The target is a putative Se/S carrier protein-like domain-containing protein from Actinomycetota, possibly just one domain of it: MLGEAGGPTLGVIVFHTTSAAIKADKVLRQTSFATKLVPTPRHLSSDCGLAIRFNWIDKDGVAATLAAQSVEISAIHPLAPKR

The starting binder is an antibody Fv, numbered sequentially along each chain: VH: QVQLQESGPGLVKPSETLSLTCTVSGGSISDDGYEWGWIRQPPGKGLEWIGSIDAFEFTFYNPSLKSRVTISVDTSKNQFSLKMNSMTAADTAVYYCARLDKGVYSGSSSSVIYLFDYWGQGTLVTVSS VL: QSALTQPPSVSGAPGQRVAISCTGSSANIGLGHSVHWYQQLPRTAPKLLIYGGSKRPSGVPDRFSGSQSGTSASLVITGLQPEDEADYFCQSYDSSSKEDVFGTGTKVTVL

Folding the sequences together gives this model.
Amino acid sequence: MLGEAGGPTLGVIVFHTTSAAIKADKVLRQTSFATKLVPTPRHLSSDCGLAIRFNWIDKDGVAATLAAQSVEISAIHPLAPKR
Amino acid sequence: QVQLQESGPGLVKPSETLSLTCTVSGGSISDDGYEWGWIRQPPGKGLEWIGSIDAFEFTFYNPSLKSRVTISVDTSKNQFSLKMNSMTAADTAVYYCARLDKGVYSGSSSSVIYLFDYWGQGTLVTVSS
Amino acid sequence: QSALTQPPSVSGAPGQRVAISCTGSSANIGLGHSVHWYQQLPRTAPKLLIYGGSKRPSGVPDRFSGSQSGTSASLVITGLQPEDEADYFCQSYDSSSKEDVFGTGTKVTVL
Repeated sequence: MLGEAGGPTLGVIVFHTTSAAIKADKVLRQTSFATKLVPTPRHLSSDCGLAIRFNWIDKDGVAATLAAQSVEISAIHPLAPKR
Repeated sequence: QVQLQESGPGLVKPSETLSLTCTVSGGSISDDGYEWGWIRQPPGKGLEWIGSIDAFEFTFYNPSLKSRVTISVDTSKNQFSLKMNSMTAADTAVYYCARLDKGVYSGSSSSVIYLFDYWGQGTLVTVSS
Repeated sequence: QSALTQPPSVSGAPGQRVAISCTGSSANIGLGHSVHWYQQLPRTAPKLLIYGGSKRPSGVPDRFSGSQSGTSASLVITGLQPEDEADYFCQSYDSSSKEDVFGTGTKVTVL
């Protein structure tokens, strides 16, 4: 995964509710994943204004962790330069 | 400390395009925690947000100006730029570049923090025939 | 673009208290979006004075305070000093237009 050109390095998870986003943040803070609660990027449409930013290499691990804790997500988006 | 400096012409003819550049030092324009914005102030008047660009080059514009504004970034020079077409006397103003810090206010379902923490010194742009 | 509404001017004698209102809408302050305040001394760039509704950056005296409630915010200056003579602008985020919105500005005059 390191040195791969043209792929995203970051992603965001968007949620249906603020409570889901806050729960996700709390759950992920207990892991070694580098994650942060952030405002939903302005170019994305979402049901709430909060999102989780994460390193794209961790996508499967982060998604699995949230699923194991029954945290419902709306979508996962890569964050990459607009072409 | 982050520093921002505007550069560009101080005089623009009516109907021509304004082109300004903001050079950022002490920080990276590619840091995804920030956006980079342009704000203007006509002499003796208030502040008007023109628009901003994020680390992924998505742009957000004041709807009243959107049709004639383009904001872009040059990551190799750690700079971002403003182009504004069809300039008129009403566009005479001091133009500021600024860093937009983003955050989340804890305890609210839809509350976000978007604030301008570092500003350039400003550059006066006069539109005169 | 909609602006947040501020009085055009307020004045006070040294040592007095002045207050500056900032009125928004249900799409910005009324959603709980934080209000930030900027001080602009003559012929200088604006400088962040209050953020998050009520927080002071390092170096800002505690005679400056902010609050917000409903669709409005307030900046209060107690113990007014001659160097407080400046323009003051509020700012927030508008969710409906996805804009950063400034207030109309208030000139503070020290008598």

The site centers on target R42, which forms salt bridges with VH E35 and VL D100 and is flanked by VH F60, VH Y114, VL Y93 and VL K98. Nearby, CDR-H3 lies against target L37, V38, P39 and L50, while CDR-H2 reaches target L10, H43, L79, A80 and K82. Every structure and effect here is predicted, with no binding measurements behind it. Each variant adds one substitution to the working design, the best so far, and is compared with it.

We begin with VH Y114→S in CDR-H3, where the tyrosine rests against target P39 and R42. The predicted effect is strongly negative, and the variant has no reliable bound arrangement. Serine is probably too small to cover the proline ring and the flank of the arginine.

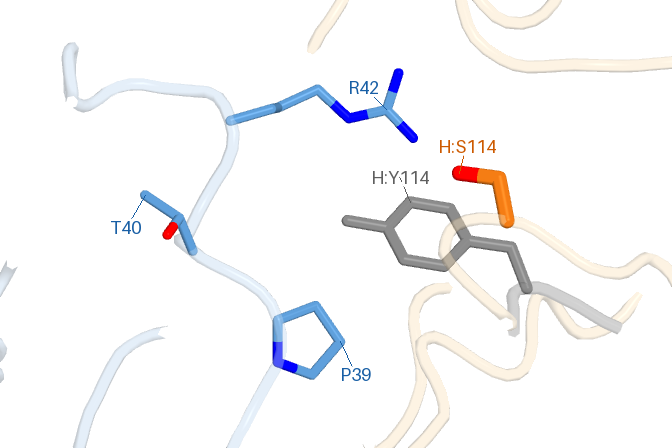
VH Y114→S near target P39, T40 and R42, with the old side chain gray, the new one orange and target residues blue. Each close-up shows one of several predicted models, with close polar atoms joined by dashes; some don't hold up in repeat predictions, and the text doesn't count them.

VH Y114→F keeps the ring that meets target P39 and R42 and removes only its hydroxyl. The calculation disfavors this too, though less severely, and again cannot place the binder with confidence. Ring and hydroxyl both appear to contribute, although the contacts reveal no partner for the hydroxyl. Tyrosine stays.

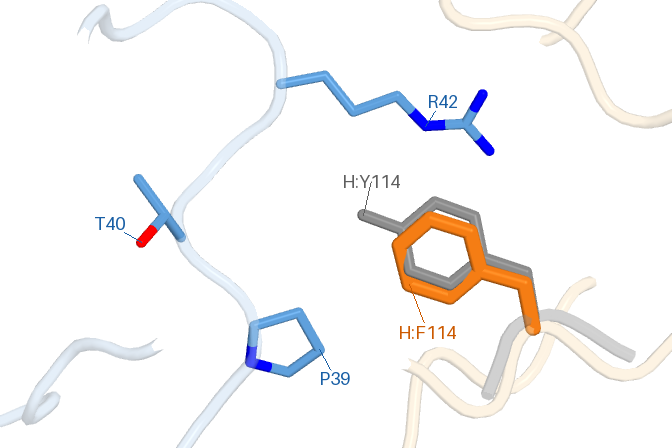
VH Y114→F, overlaid on the working design's pose, with target P39, T40 and R42.

VH E35→Q neutralizes the CDR-H1 glutamate that pairs with target R42. This is predicted to be highly damaging, leaving no dependable model of the complex. Glutamine has nearly the same shape, so the missing charge is the likely cause.

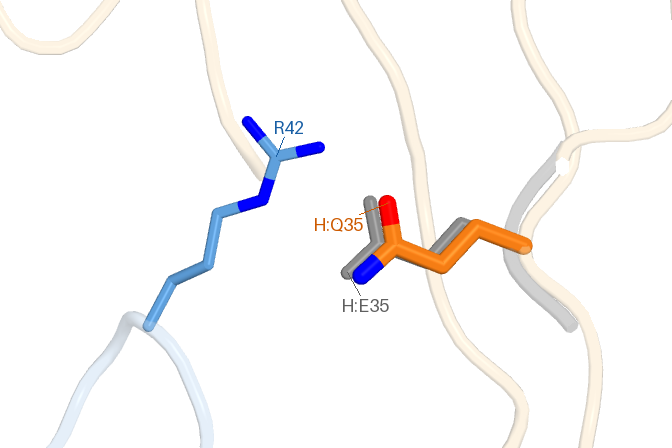
VH E35→Q, overlaid on the working design's pose, beside target R42.

Also in CDR-H1, VH D32→P replaces an aspartate that contacts target L10 and forms a salt bridge with target R53. The substitution is predicted to be tolerated, with no real gain, so it is not kept. Proline touches both residues without the ionic bond, which suggests that this charge pair matters much less than the one at target R42.

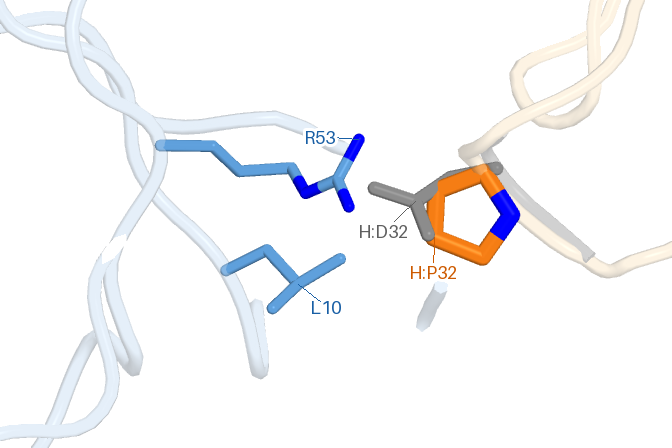
VH D32→P with target L10 and R53.

VH S108→Y puts a large ring in place of a CDR-H3 serine that only grazes target T18. The predicted effect is neutral, and serine remains. The tyrosine finds no lasting contact with the target, so its extra surface apparently goes unused.

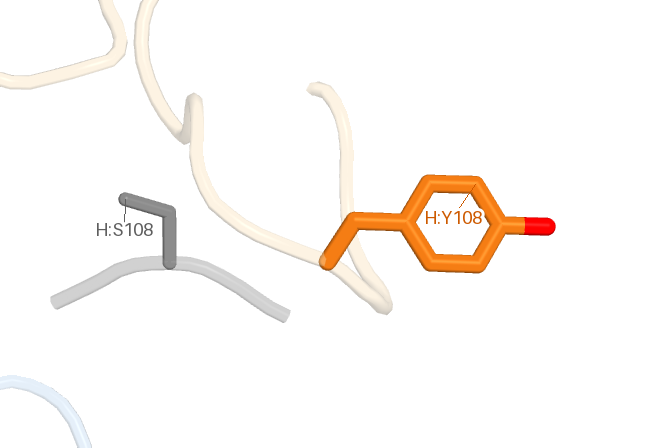
VH S108→Y, with the earlier binder overlaid on the variant's pose and no target residue close enough to show.

Next door, VH S109→E adds a charge where the serine has no consistent target contact. The calculation is indifferent, and the working design is unchanged. Glutamate finds no partner on the target either, as would be expected for an exposed stretch of loop.

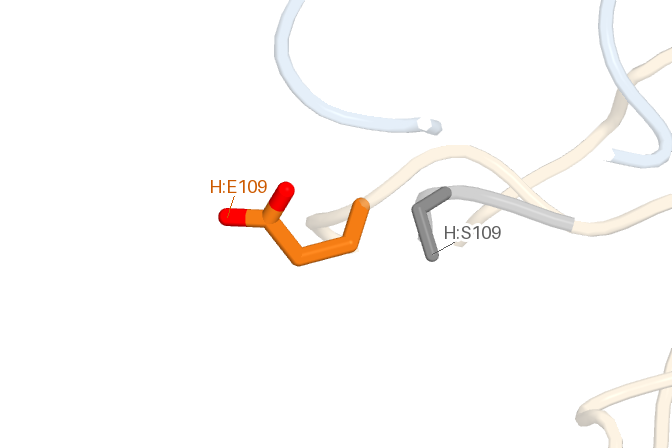
VH S109→E, with the earlier binder overlaid on the variant's pose and no target residue in range.

VH S52→T adds a methyl group to a CDR-H2 serine at the fringe of target R42. It is predicted to stabilize the complex, and this variant becomes the working design. Threonine still only brushes the arginine, so the contacts do not explain the gain. Its branched side chain may fill a small gap or steady the hydroxyl.

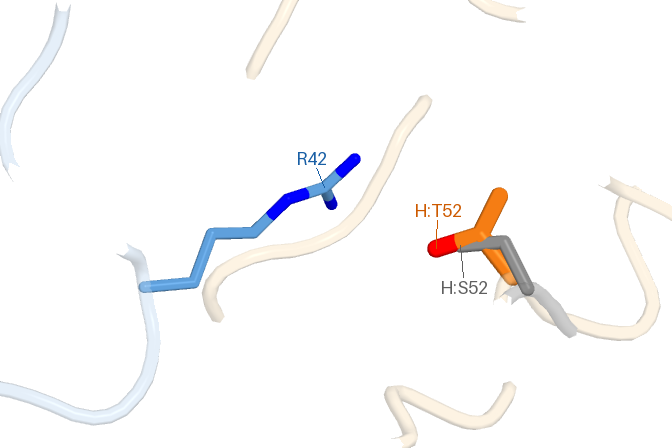
VH S52→T beside target R42.

In this working design, VH F56 nestles against target M1, L10, L79 and A80, and its backbone hydrogen bonds to that of target K82. VH F56→M swaps the ring for a flexible chain. The change is expected to hurt. Methionine keeps the backbone bond and target L79 but loses the other contacts, suggesting that this hydrophobic patch needs a broader side chain.

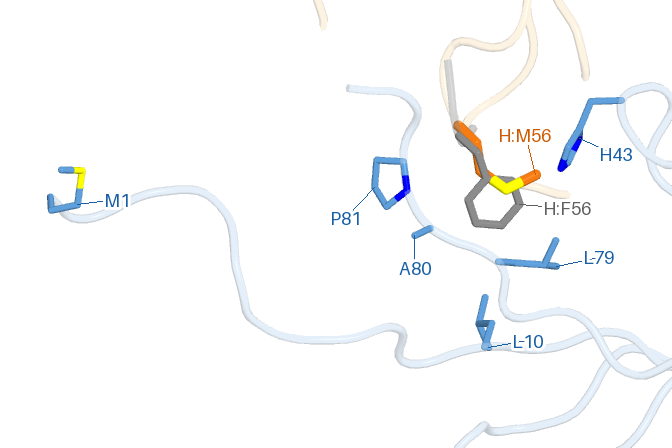
VH F56→M among target M1, L10, H43, L79, A80 and P81.

VH F58→R brings a positive charge to a CDR-H2 position whose ring lies against target H43 and K82. The calculation strongly disfavors it. Arginine contacts and hydrogen bonds to target H43, but the K82 contact disappears and the binder shifts, taking VH V104 off target L37, P39 and L50. Repulsion from the lysine may be involved, and the new bond seems poor compensation for the lost packing.

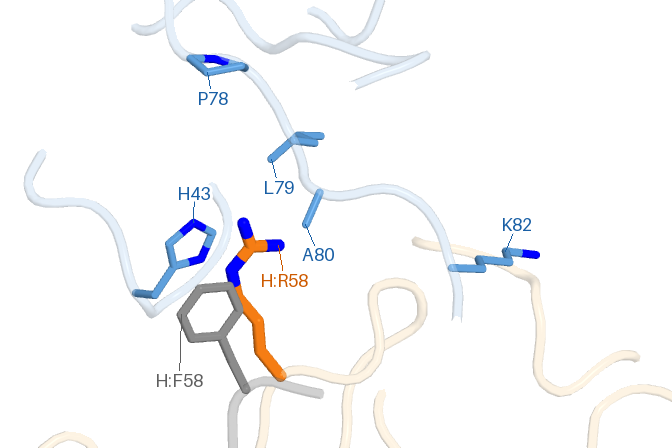
VH F58→R with target H43, P78, L79, A80 and K82.

VH A55→Y enlarges a CDR-H2 alanine that makes slight contact with target M1. The predicted effect is negative. Tyrosine merely skims target L10 instead, apparently adding bulk without finding a pocket.

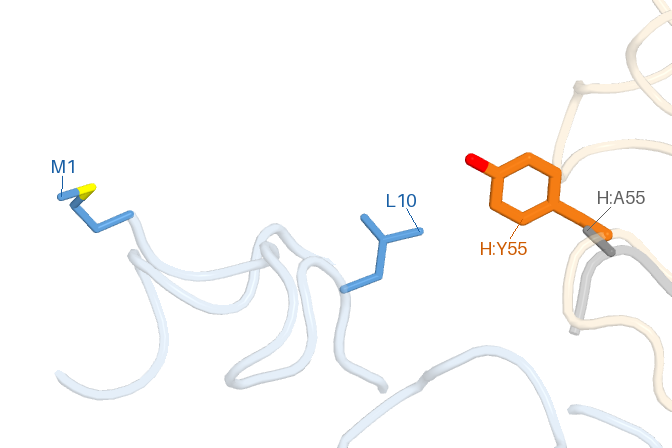
VH A55→Y near target M1 and L10.

VH F56→V tries a short, branched side chain in place of the ring spanning target M1, L10, L79 and A80. This is predicted to destabilize the complex severely. Valine retains target L79, A80 and the backbone bond to K82 but, like methionine, misses M1 and L10. Reach probably matters, though the contacts alone do not show why valine fares worse than methionine.

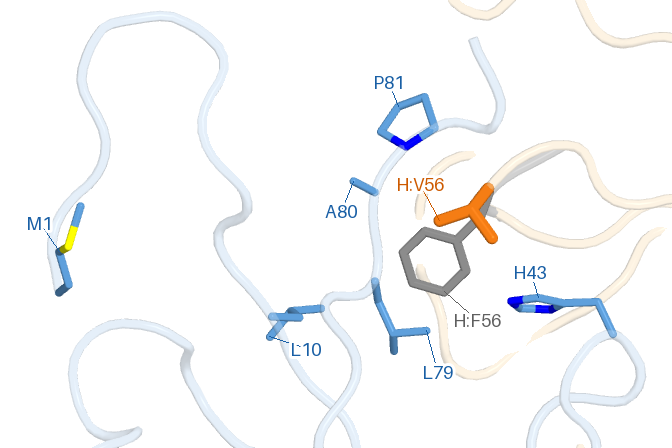
VH F56→V among target M1, L10, H43, L79, A80 and P81.

In CDR-L3, VL D100→E lengthens the aspartate that forms a salt bridge with target R42. The substitution is expected to hurt badly, and no convincing bound model emerges. Since the charge is unchanged, the arginine seems to need the carboxylate in a precise place.

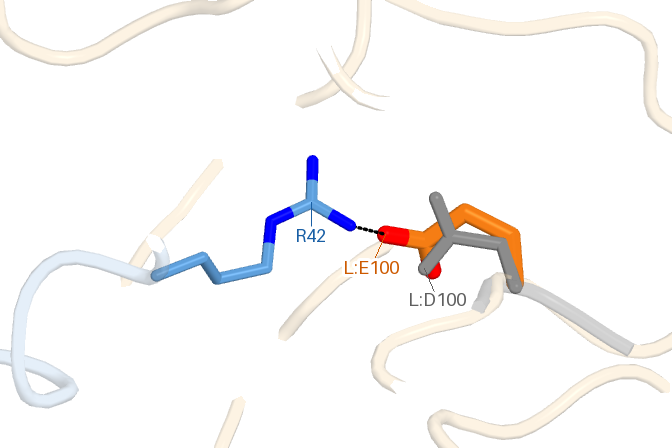
VL D100→E beside target R42.

VH A55→F returns to the alanine that grazes target M1, this time with a fully nonpolar ring. The calculation disfavors it. Like tyrosine, phenylalanine makes only marginal contact with target L10, which points to bulk, rather than the hydroxyl, as the problem.

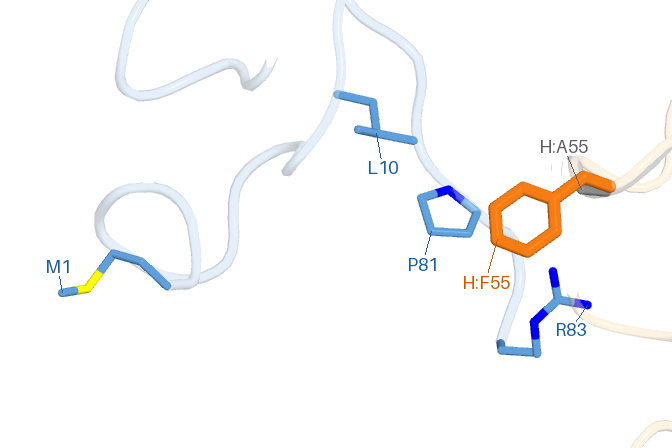
VH A55→F with target M1, L10, P81 and R83.

VH G103→R adds a long side chain to a CDR-H3 glycine in light contact with target P39. The predicted effect is negative. Arginine touches the proline no more firmly, while VH T52 gains a hydrogen bond to target R42 and the VL K98 backbone loses one. The loop may need glycine's flexibility, or the added positive charge may be unwelcome.

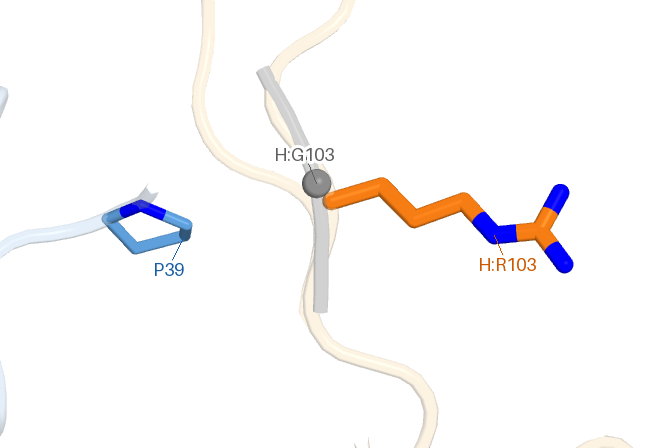
VH G103→R near target P39.

VH L100→H changes a CDR-H3 leucine that only just reaches target R42. This is predicted to be very damaging, and the binder's placement becomes uncertain. The leucine may help shape the space around the arginine in a way that a polar ring cannot.

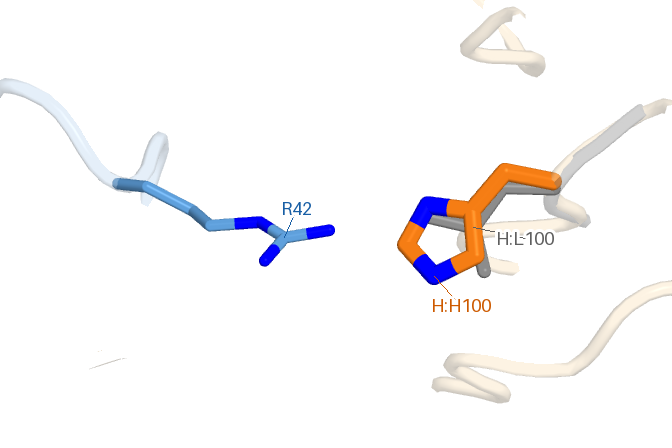
VH L100→H, overlaid on the working design's pose, beside target R42.

VH F60→L trims a CDR-H2 ring that sits against target R42 and H43. The substitution is predicted to be advantageous and joins VH T52 in the working design. Leucine keeps the R42 contact and lets go of H43. Elsewhere, VH D32 gains packing against target R53, and VH T52 hydrogen bonds to target R42 as the VL K98 backbone bond is lost. The smaller side chain may let the arginine settle better. The same exchange of hydrogen bonds accompanies VH G103→R, however, so it cannot explain the gain by itself.

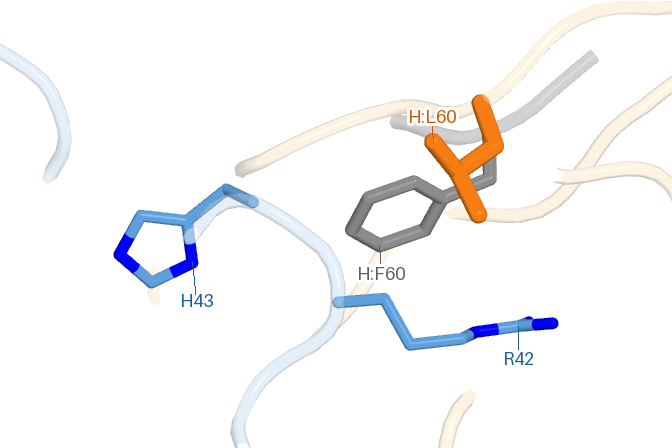
VH F60→L with target R42 and H43.

VH L115→D places a charge at the base of CDR-H3, where the leucine has no regular contact with the target. It is predicted to destabilize the complex. Aspartate makes no contact either, yet VH F56 loses target M1 and its backbone bond to target K82. The effect is presumably indirect, perhaps through disturbed packing within the antibody.

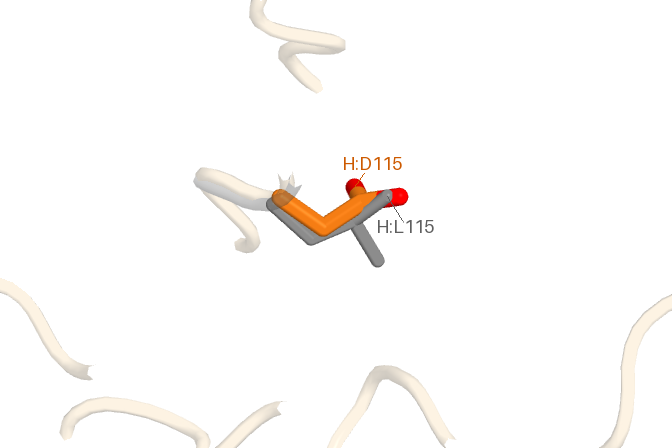
VH L115→D, with no target residue close enough to show.

VH T52→K replaces the threonine that now hydrogen bonds to target R42. The predicted effect is sharply negative, with no trustworthy bound arrangement. A long, positive side chain probably crowds and repels the arginine in a space suited to a small hydroxyl-bearing residue.

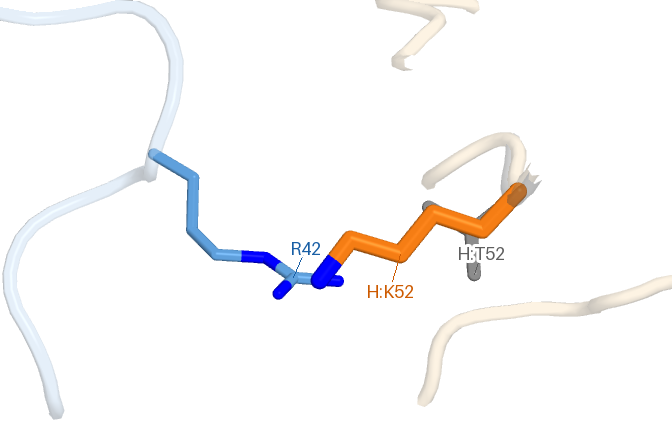
VH T52→K, overlaid on the working design's pose, beside target R42.

The best design overall carries VH S52→T and VH F60→L. The calculation strongly favors it over the starting antibody, although confidence in its modelled interface is only moderate.

Its sequence is: VH: QVQLQESGPGLVKPSETLSLTCTVSGGSISDDGYEWGWIRQPPGKGLEWIGTIDAFEFTLYNPSLKSRVTISVDTSKNQFSLKMNSMTAADTAVYYCARLDKGVYSGSSSSVIYLFDYWGQGTLVTVSS VL: QSALTQPPSVSGAPGQRVAISCTGSSANIGLGHSVHWYQQLPRTAPKLLIYGGSKRPSGVPDRFSGSQSGTSASLVITGLQPEDEADYFCQSYDSSSKEDVFGTGTKVTVL

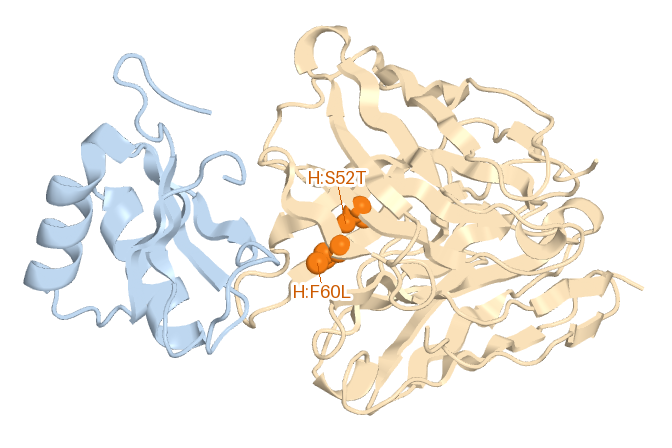
The final complex, with the target pale blue, the binder pale orange and the side chains that differ from the start as orange spheres.

Above all, the predictions favor a closely fitted pocket for target R42. That means glutamate at VH 35 and aspartate at VL 100 for the salt bridges, threonine at VH 52 for a hydrogen bond, tyrosine at VH 114, and leucines at VH 60 and VH 100. VL Y93 and VL K98 also line this pocket but are untested.

Around it, the predictions favor hydrophobic coverage: phenylalanine at VH 56 for target M1, L10, L79 and A80, and at VH 58 for target H43 and K82. VH V104 and VH V112, also untested, cover the strand around target P39. VH 32, 108 and 109 tolerate the substitutions tried but gain nothing from them.

The changes to avoid, by these predictions, are neutralizing VH E35, lengthening VL D100, adding positive charge at VH 52, 58 or 103, putting a ring at VH 55, and trading VH L100 or VH L115 for a polar residue.